User: The target is HypA, a hydrogenase maturation factor from Desulfomonile tiedjei.

Target sequence: MHEMAIVQSIMEILEQQATLHNAKKIVRVSLEFGALTGVMPASIEFGFEVLSKGGIAEGAALDIHIIPIKLYCFDCKKEVTLEDYQPMCPVCSSTSVHIIQGRDEMRIASLEIEDGSS

Starting nanobody: EVQLLESGGGLVQPGGSLRLSCAASGRFSFLIGMAWFRQAPGKERELVSEIIGRGGIEYADSVKGRFTISRDNSKNTLYLQMNSLKPEDTAVYYCNAKAWEGFRLKSYWGQGTLVTVSS

Predicted structure:
């Protein structure tokens, strides 16, 4: 996983948002990553610190949430959260399951800006 | 919806060459990288090569010096030139792209193209 390239692209989106909203500064960025993406939060934090220097997000608080793996079991008819991925329901061992979250999410969940006009 | 379509796979003898192509059906909103993955029978899918960020290129150690990844200037087509092919290169090769759609970074996958290296 190339966390630095992901952070660099996030910085580009932040600059676009700052321009669109005439923001003085970005003060908080919240990110979400699915557990199965393998994203390392420490690597994202490091990249954000390095790439934000001198920019509108320098010094911003960075929140990272890892979205846990959830399966839906068609035999149990319920959601089950996993600590580690397995291709079967941990309750009944059914293989009639599918991942409902934690597979591939990568997103900017929210931004907090300091408005330049006020 | 942008779709990826691979082509160029086939049967080739050891030492031979193939060139894989991956065409995108449209434009990505904000493309950050494209890659080739492969999956041999009974094995996990593995990264072969990628172009990500501002043109950074990586290769798996097993293919360095033999494979060359490239991308069209229009950024709609990804290539993999595979030279000096070995039986262990036998796999289904998948094209992957990562692009932002709004605030979500999405992965796009092709259906794969089979490469068989056999005497």
């Amino acid at each position: 996983m190339h966390e630095m390239a992901i952070v660099q692209s996030i910085m580009e989106i932040l600059e676009q948002q700052a321009t669109l909203h005439n923001a003085k500064k970005i003060v908080r960025v919240s990110l979400e990553f699915g557990a199965l993406t393998g994203v390392m939060p420490a690597s994202i934090e490091f990249g954000f610190e390095v790439l934000s220097k001198g920019g509108i997000a320098e010094g911003a608080a960075l929140d990272i949430h890892i979205i846990p793996i959830k399966l839906y079991c068609f035999d149990c008819k319920k959601e089950v959260t996993l600590e580690d991925y397995q291709p079967m329901c941990p309750v009944c061992s059914s293989t009639s399951v599918h991942i409902i979250q934690g597979r591939d999410e990568m997103r900017i969940a929210s931004l907090e800006i300091e408005d330049g006009s006020s | 919806e942008v779709q990826l379509l691979e082509s160029g796979g086939g049967l080739v003898q050891p030492g031979g060459s193939l060139r894989l192509s991956c065409a995108a059906s449209g434009r990505f909103s904000f493309l950050i990288g494209m890659a080739w993955f492969r999956q041999a029978p009974g094995k996990e899918r593995e990264l072969v090569s990628e172009i990500i960020g501002r043109g950074g290129i990586e290769y798996a150690d097993s293919v360095k010096g033999r494979f060359t990844i490239s991308r069209d200037n229009s950024k709609n087509t990804l290539y993999l030139q595979m030279n000096s092919l070995k039986p262990e290169d036998t796999a289904v090769y998948y094209c992957n792209a990562k692009a932002w759609e709004g605030f979500r970074l999405k992965s796009y996958w092709g259906q794969g193209t089979l490469v068989t290296v056999s005497s």

Where does this binder sit?

Advisor: It lies against HypA's N-terminal helix and a strand spanning M106 to I108. All structures here are models, and all binding outcomes are predictions drawn from them, not measurements. Each variant is built on and compared with the reference, the best design so far.

User: Binder R54 in CDR2 grazes target Q8 and E12, while L105 in CDR3 rests on target I6 and M106. Is R54→A/L105→M a gain or a loss?

Advisor: A large predicted loss. A54 has no stable contact, and M105 keeps a backbone hydrogen bond to target M106 but leaves I6. Neither edit can be blamed alone.

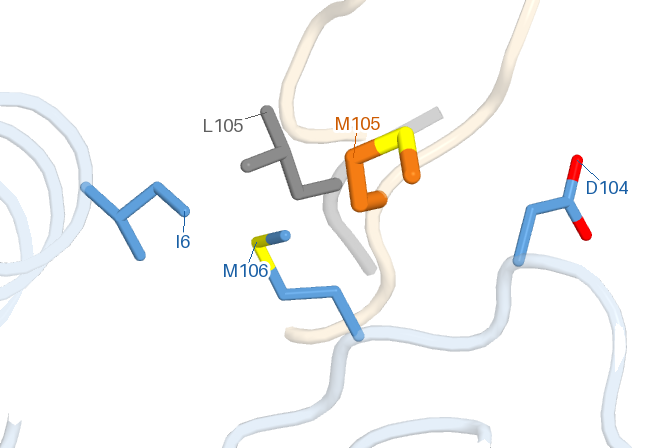
L105→M, old side chain gray and new orange, with target I6, D104 and M106 in blue. In every panel, a dashed line is a polar contact in that particular model; some don't hold up in repeat predictions, and the text doesn't count them.

User: In CDR3, W100 hydrogen-bonds to target S9 and contacts I10, I13 and I108; binder G102 skims target I13. Is W100→D/G102→W a poorer binder than the reference?

Advisor: Yes, it is predicted to be far poorer, with no reliable placement. Aspartate probably suits that hydrophobic patch badly, though the added tryptophan may contribute.

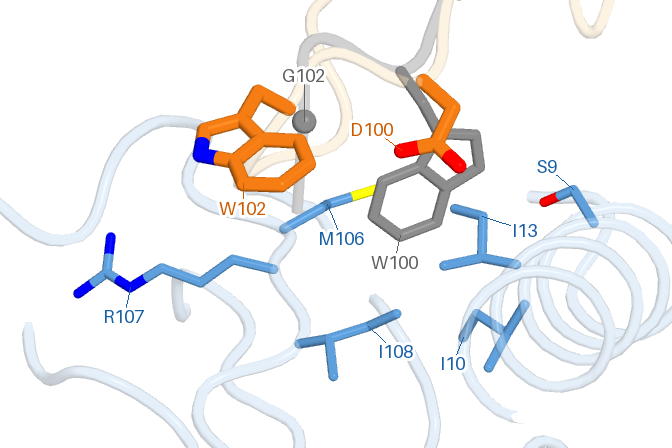
W100→D/G102→W overlaid on the reference pose, near target S9, I10, I13 and I108.

User: Binder I52 in CDR2 touches target H2 and A5, and binder L105 touches target I6 and M106. Predict how I52→L/L105→M affects complex formation.

Advisor: It is predicted to be strongly disfavoured, and no dependable pose emerges. Both variants containing M105 fare badly, which casts suspicion on methionine without isolating it.

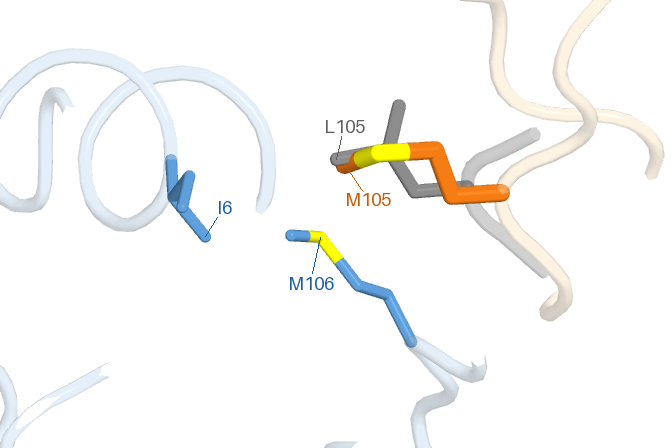
L105→M beside target I6 and M106.

User: L105→G removes the side chain meeting target I6 and M106. Gain or loss?

Advisor: A predicted loss. The backbone bond to target M106 survives, but the packing disappears, and binder I32 leaves target S9. Backbone pairing apparently benefits from side-chain support.

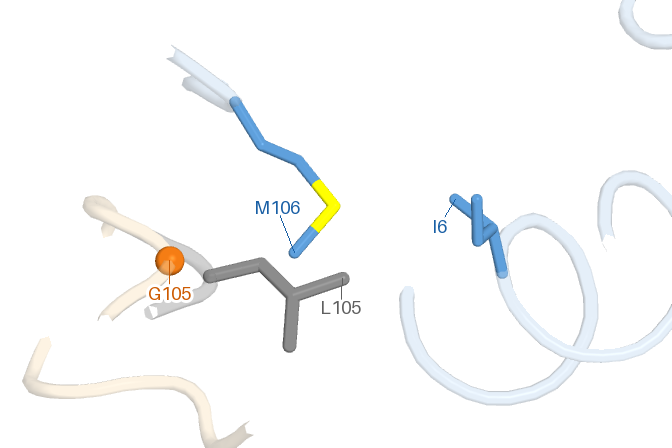
L105→G beside target I6 and M106.

User: Binder I32 in CDR1 leans on target S9. Does I32→F make a poorer binder?

Advisor: Yes, poorer by prediction. The ring reaches target A5, I6 and S9, while binder E50 stops packing against target H2. Touching more residues need not mean a better fit.

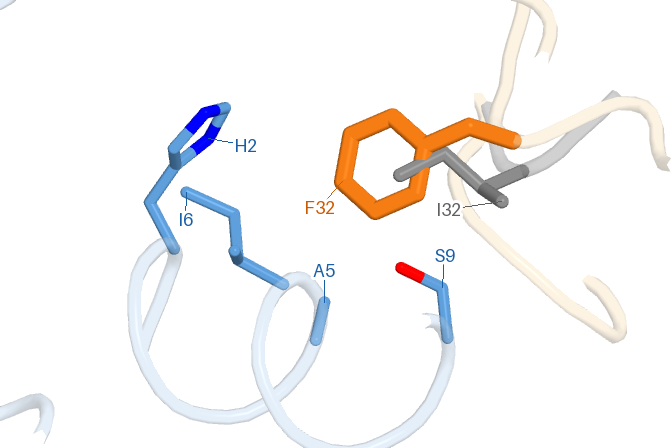
I32→F with target H2, A5, I6 and S9.

User: Binder F103 in CDR3 contacts target I13, Q17 and I108, and binder I32 contacts target S9. Predict complex formation for I32→F/F103→L.

Advisor: It is predicted to be favoured, so this becomes the reference. F32 again reaches target A5, I6 and S9. L103 gives up target I13 but retains Q17 and I108, including a backbone bond to I108. Binder S29 gains a backbone hydrogen bond to target Q16, while binder F30, E50 and I52 each shed some packing. Since I32→F alone does worse, F103→L makes the difference in this setting, perhaps by letting the loops resettle.

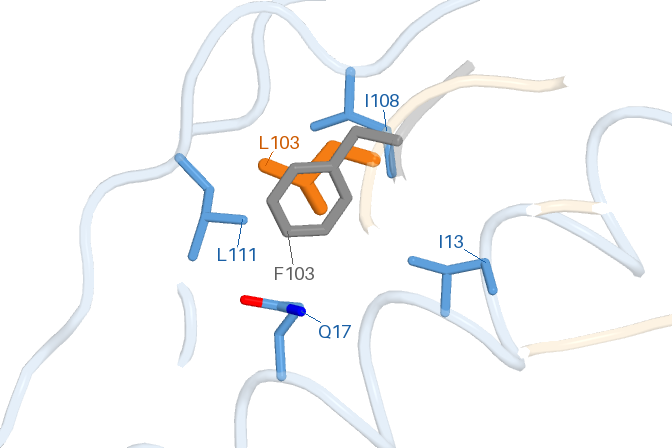
F103→L with target I13, Q17, I108 and L111.

User: Binder W100 spans target S9, I10, I13, R107 and I108, and binder R104 lies against the like-charged target R107. Is W100→L/R104→W a gain or a loss?

Advisor: A large computed loss, without a trustworthy pose. Shrinking the residue that bridges helix and strand is a plausible cause, but this pair cannot separate the edits.

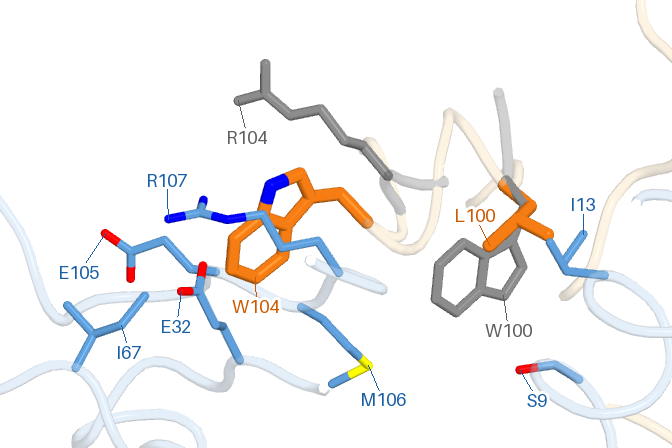
W100→L/R104→W overlaid on the reference pose, near target S9, I13, M106 and R107.

User: Binder G102 only brushes target I13. Is G102→E a poorer binder?

Advisor: No, it is predicted to be equivalent, and the reference stays. Glutamate also just grazes target I13, suggesting a peripheral position.

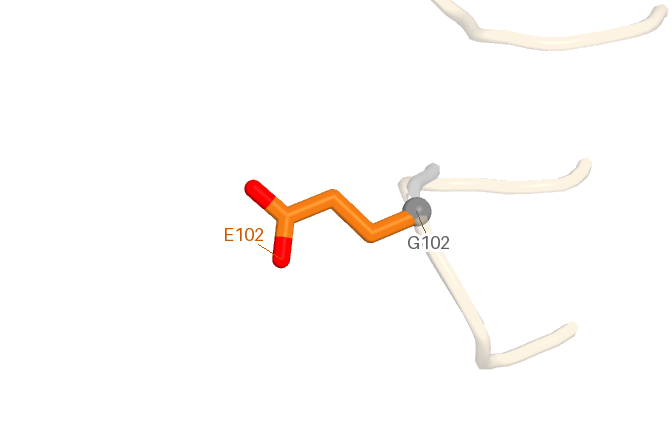
G102→E, with no target residue close enough to draw.

User: Predict complex formation for W100→L alone, replacing the ring that bonds to target S9 and bridges helix and strand.

Advisor: It is predicted to be strongly disfavoured, with no convincing placement. Hydrophobicity alone seems insufficient, as leucine lacks both the indole's broad face and its hydrogen-bond donor.

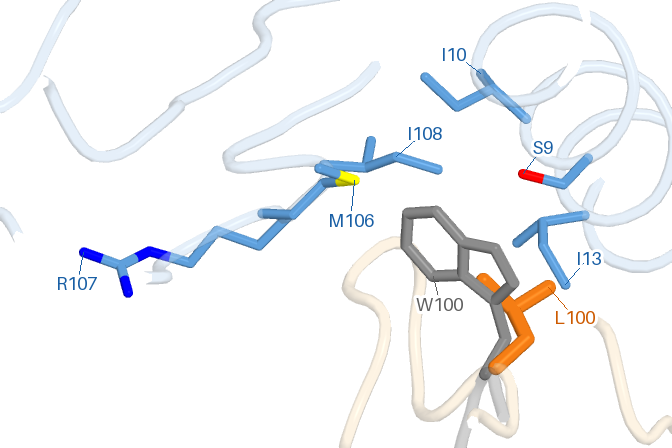
W100→L overlaid on the reference pose, near target S9, I10, I13 and I108.

User: Is W100→R, at that same contact with target S9 and the isoleucines, a gain or a loss?

Advisor: A large predicted loss, again with an uncertain pose. Arginine is long and donates hydrogen bonds, but burying its charge among isoleucines is probably costly.

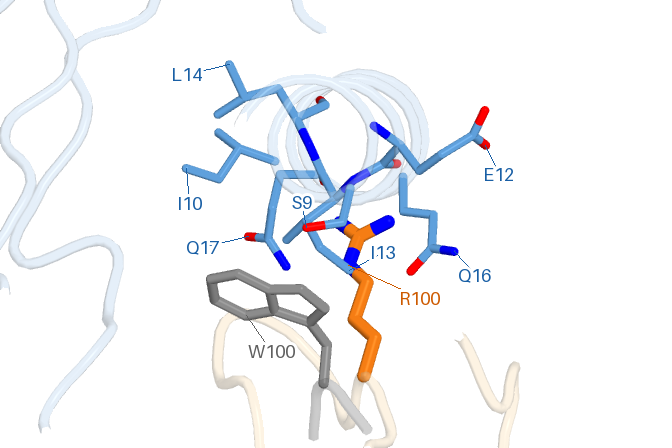
W100→R overlaid on the reference pose, near target S9, I10, E12 and I13.

User: Binder L105 packs against target M106 and pairs with its backbone. Is L105→Q a poorer binder?

Advisor: Yes, far poorer in the prediction. Both contacts persist, but binder S29 loses its bond to target Q16, and binder W100 loses target I108. A polar amide here may unsettle the wider interface.

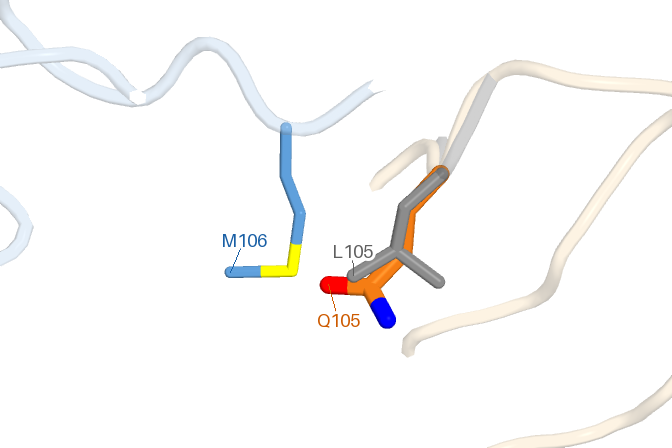
L105→Q beside target M106.

User: Binder F30 in CDR1 sits against target S9 and E12. Predict the effect of F30→Y on complex formation.

Advisor: It is predicted to be favoured, and Y30 joins the reference. It touches the same residues, so the contacts do not explain the gain. A hydroxyl may simply suit this polar part of the helix.

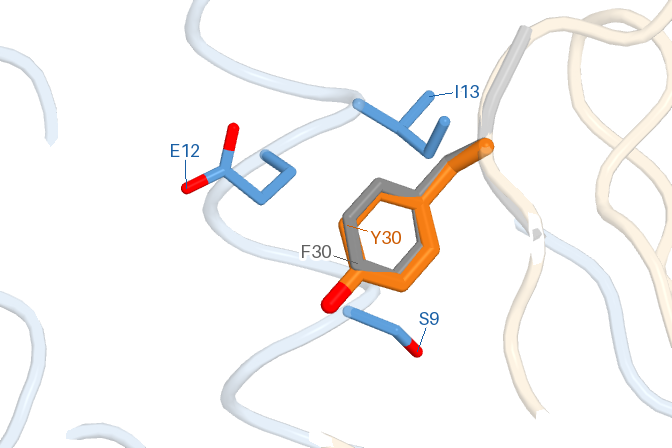
F30→Y with target S9, E12 and I13.

User: Binder S107 in CDR3 has no lasting target contact. Is S107→R a gain or a loss?

Advisor: Seemingly neither; the prediction is a wash, and serine stays. The arginine lies against target D104 and hydrogen-bonds to its backbone, perhaps only repaying the cost of ordering a flexible side chain.

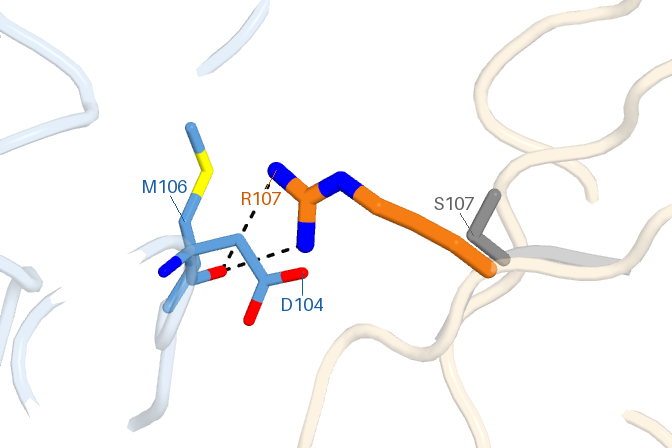
S107→R with target D104 and M106.

User: Binder Y30 meets target S9 and E12, and binder F32 covers target A5, I6 and S9. Is Y30→L/F32→K a poorer binder?

Advisor: Yes, it is expected to be far poorer, and its placement is unresolved. Losing both rings or bringing charge to a largely nonpolar patch could be responsible.

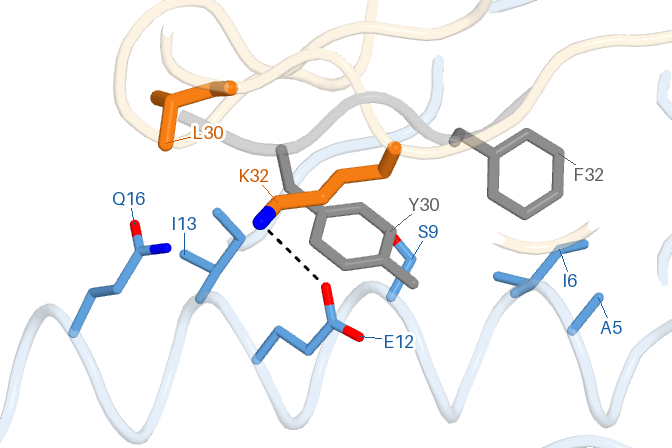
Y30→L/F32→K with target A5, I6, S9 and E12.

User: Binder R54 now rests on target Q8, and binder R104 on target R107. Predict complex formation for R54→K/R104→E.

Advisor: It is predicted to be essentially unaffected, so neither edit is kept. K54 lets go of target Q8, while E104 forms a salt bridge with target R107. The effects could cancel, or both could be small.

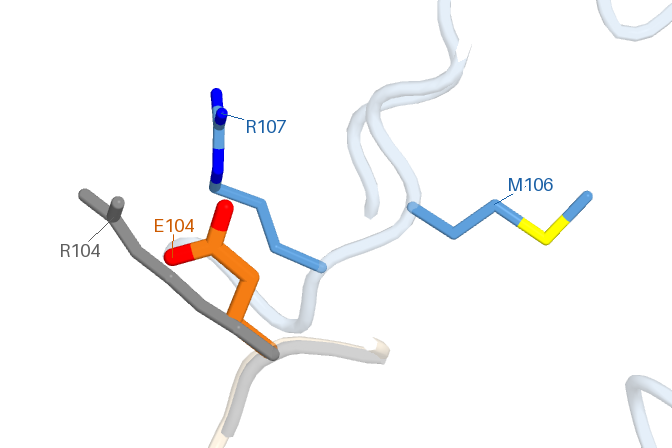
R104→E with target M106 and R107.

User: Is L105→V, where leucine lies against target M106, a gain or a loss?

Advisor: A predicted loss. The packing and backbone bond to target M106 remain, so the contacts offer no explanation. The shorter, β-branched valine may fill the space less well.

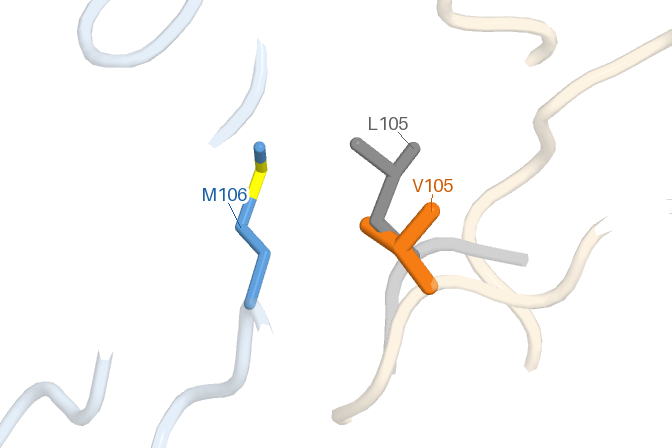
L105→V beside target M106.

User: Binder Y30 touches target S9 and E12, while binder W100 bridges helix and strand. Is Y30→V/W100→E a poorer binder?

Advisor: Yes, far poorer as modelled, with no credible pose. That matches the other W100 replacements, although losing the tyrosine may also matter.

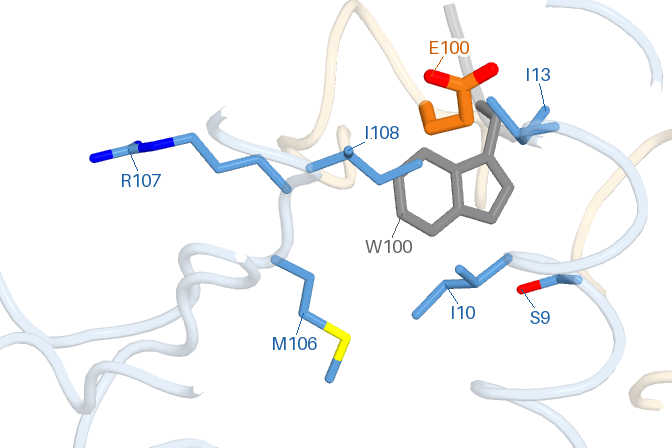
W100→E overlaid on the reference pose, near target S9, I10, I13 and I108.

User: Predict complex formation for R104→E alone, reversing the positive charge beside target R107.

Advisor: It is predicted to be about unchanged, and the reference stands. The salt bridge forms, but water may screen this pair enough that its charges matter little.

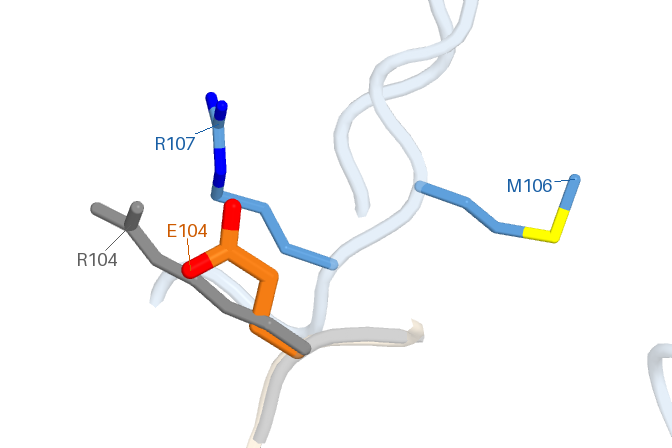
R104→E with target M106 and R107.

User: Which design comes out best overall?

Advisor: The one carrying F30→Y/I32→F/F103→L. It is predicted to bind far better than the start, with a confidently modelled interface.

Its sequence: EVQLLESGGGLVQPGGSLRLSCAASGRFSYLFGMAWFRQAPGKERELVSEIIGRGGIEYADSVKGRFTISRDNSKNTLYLQMNSLKPEDTAVYYCNAKAWEGLRLKSYWGQGTLVTVSS

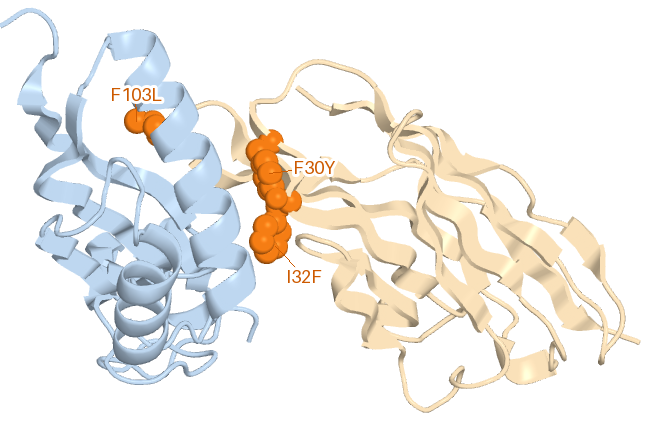
The whole final complex, target pale blue and binder pale orange, with side chains changed from the start as orange spheres.

User: What does this target want from a binder?

Advisor: The predictions favour a CDR3 that engages helix and strand together. Binder W100 is central, hydrogen-bonding to target S9 while covering I10, I13, R107 and I108. Binder positions 103 and 105 pair with the backbone of target I108 and M106, and leucine is favoured at both. In CDR1, tyrosine is preferred at 30, against target S9 and E12. Phenylalanine at 32 does well alongside L103 but worse without it, so its own benefit is unproven.

The predictions argue against aliphatic or charged replacements for W100, smaller or polar residues at binder 105, and removing both CDR1 rings together. Binder positions 102, 104 and 107 tolerate the charged residues tried, but even a new salt bridge or hydrogen bond there brings no predicted gain.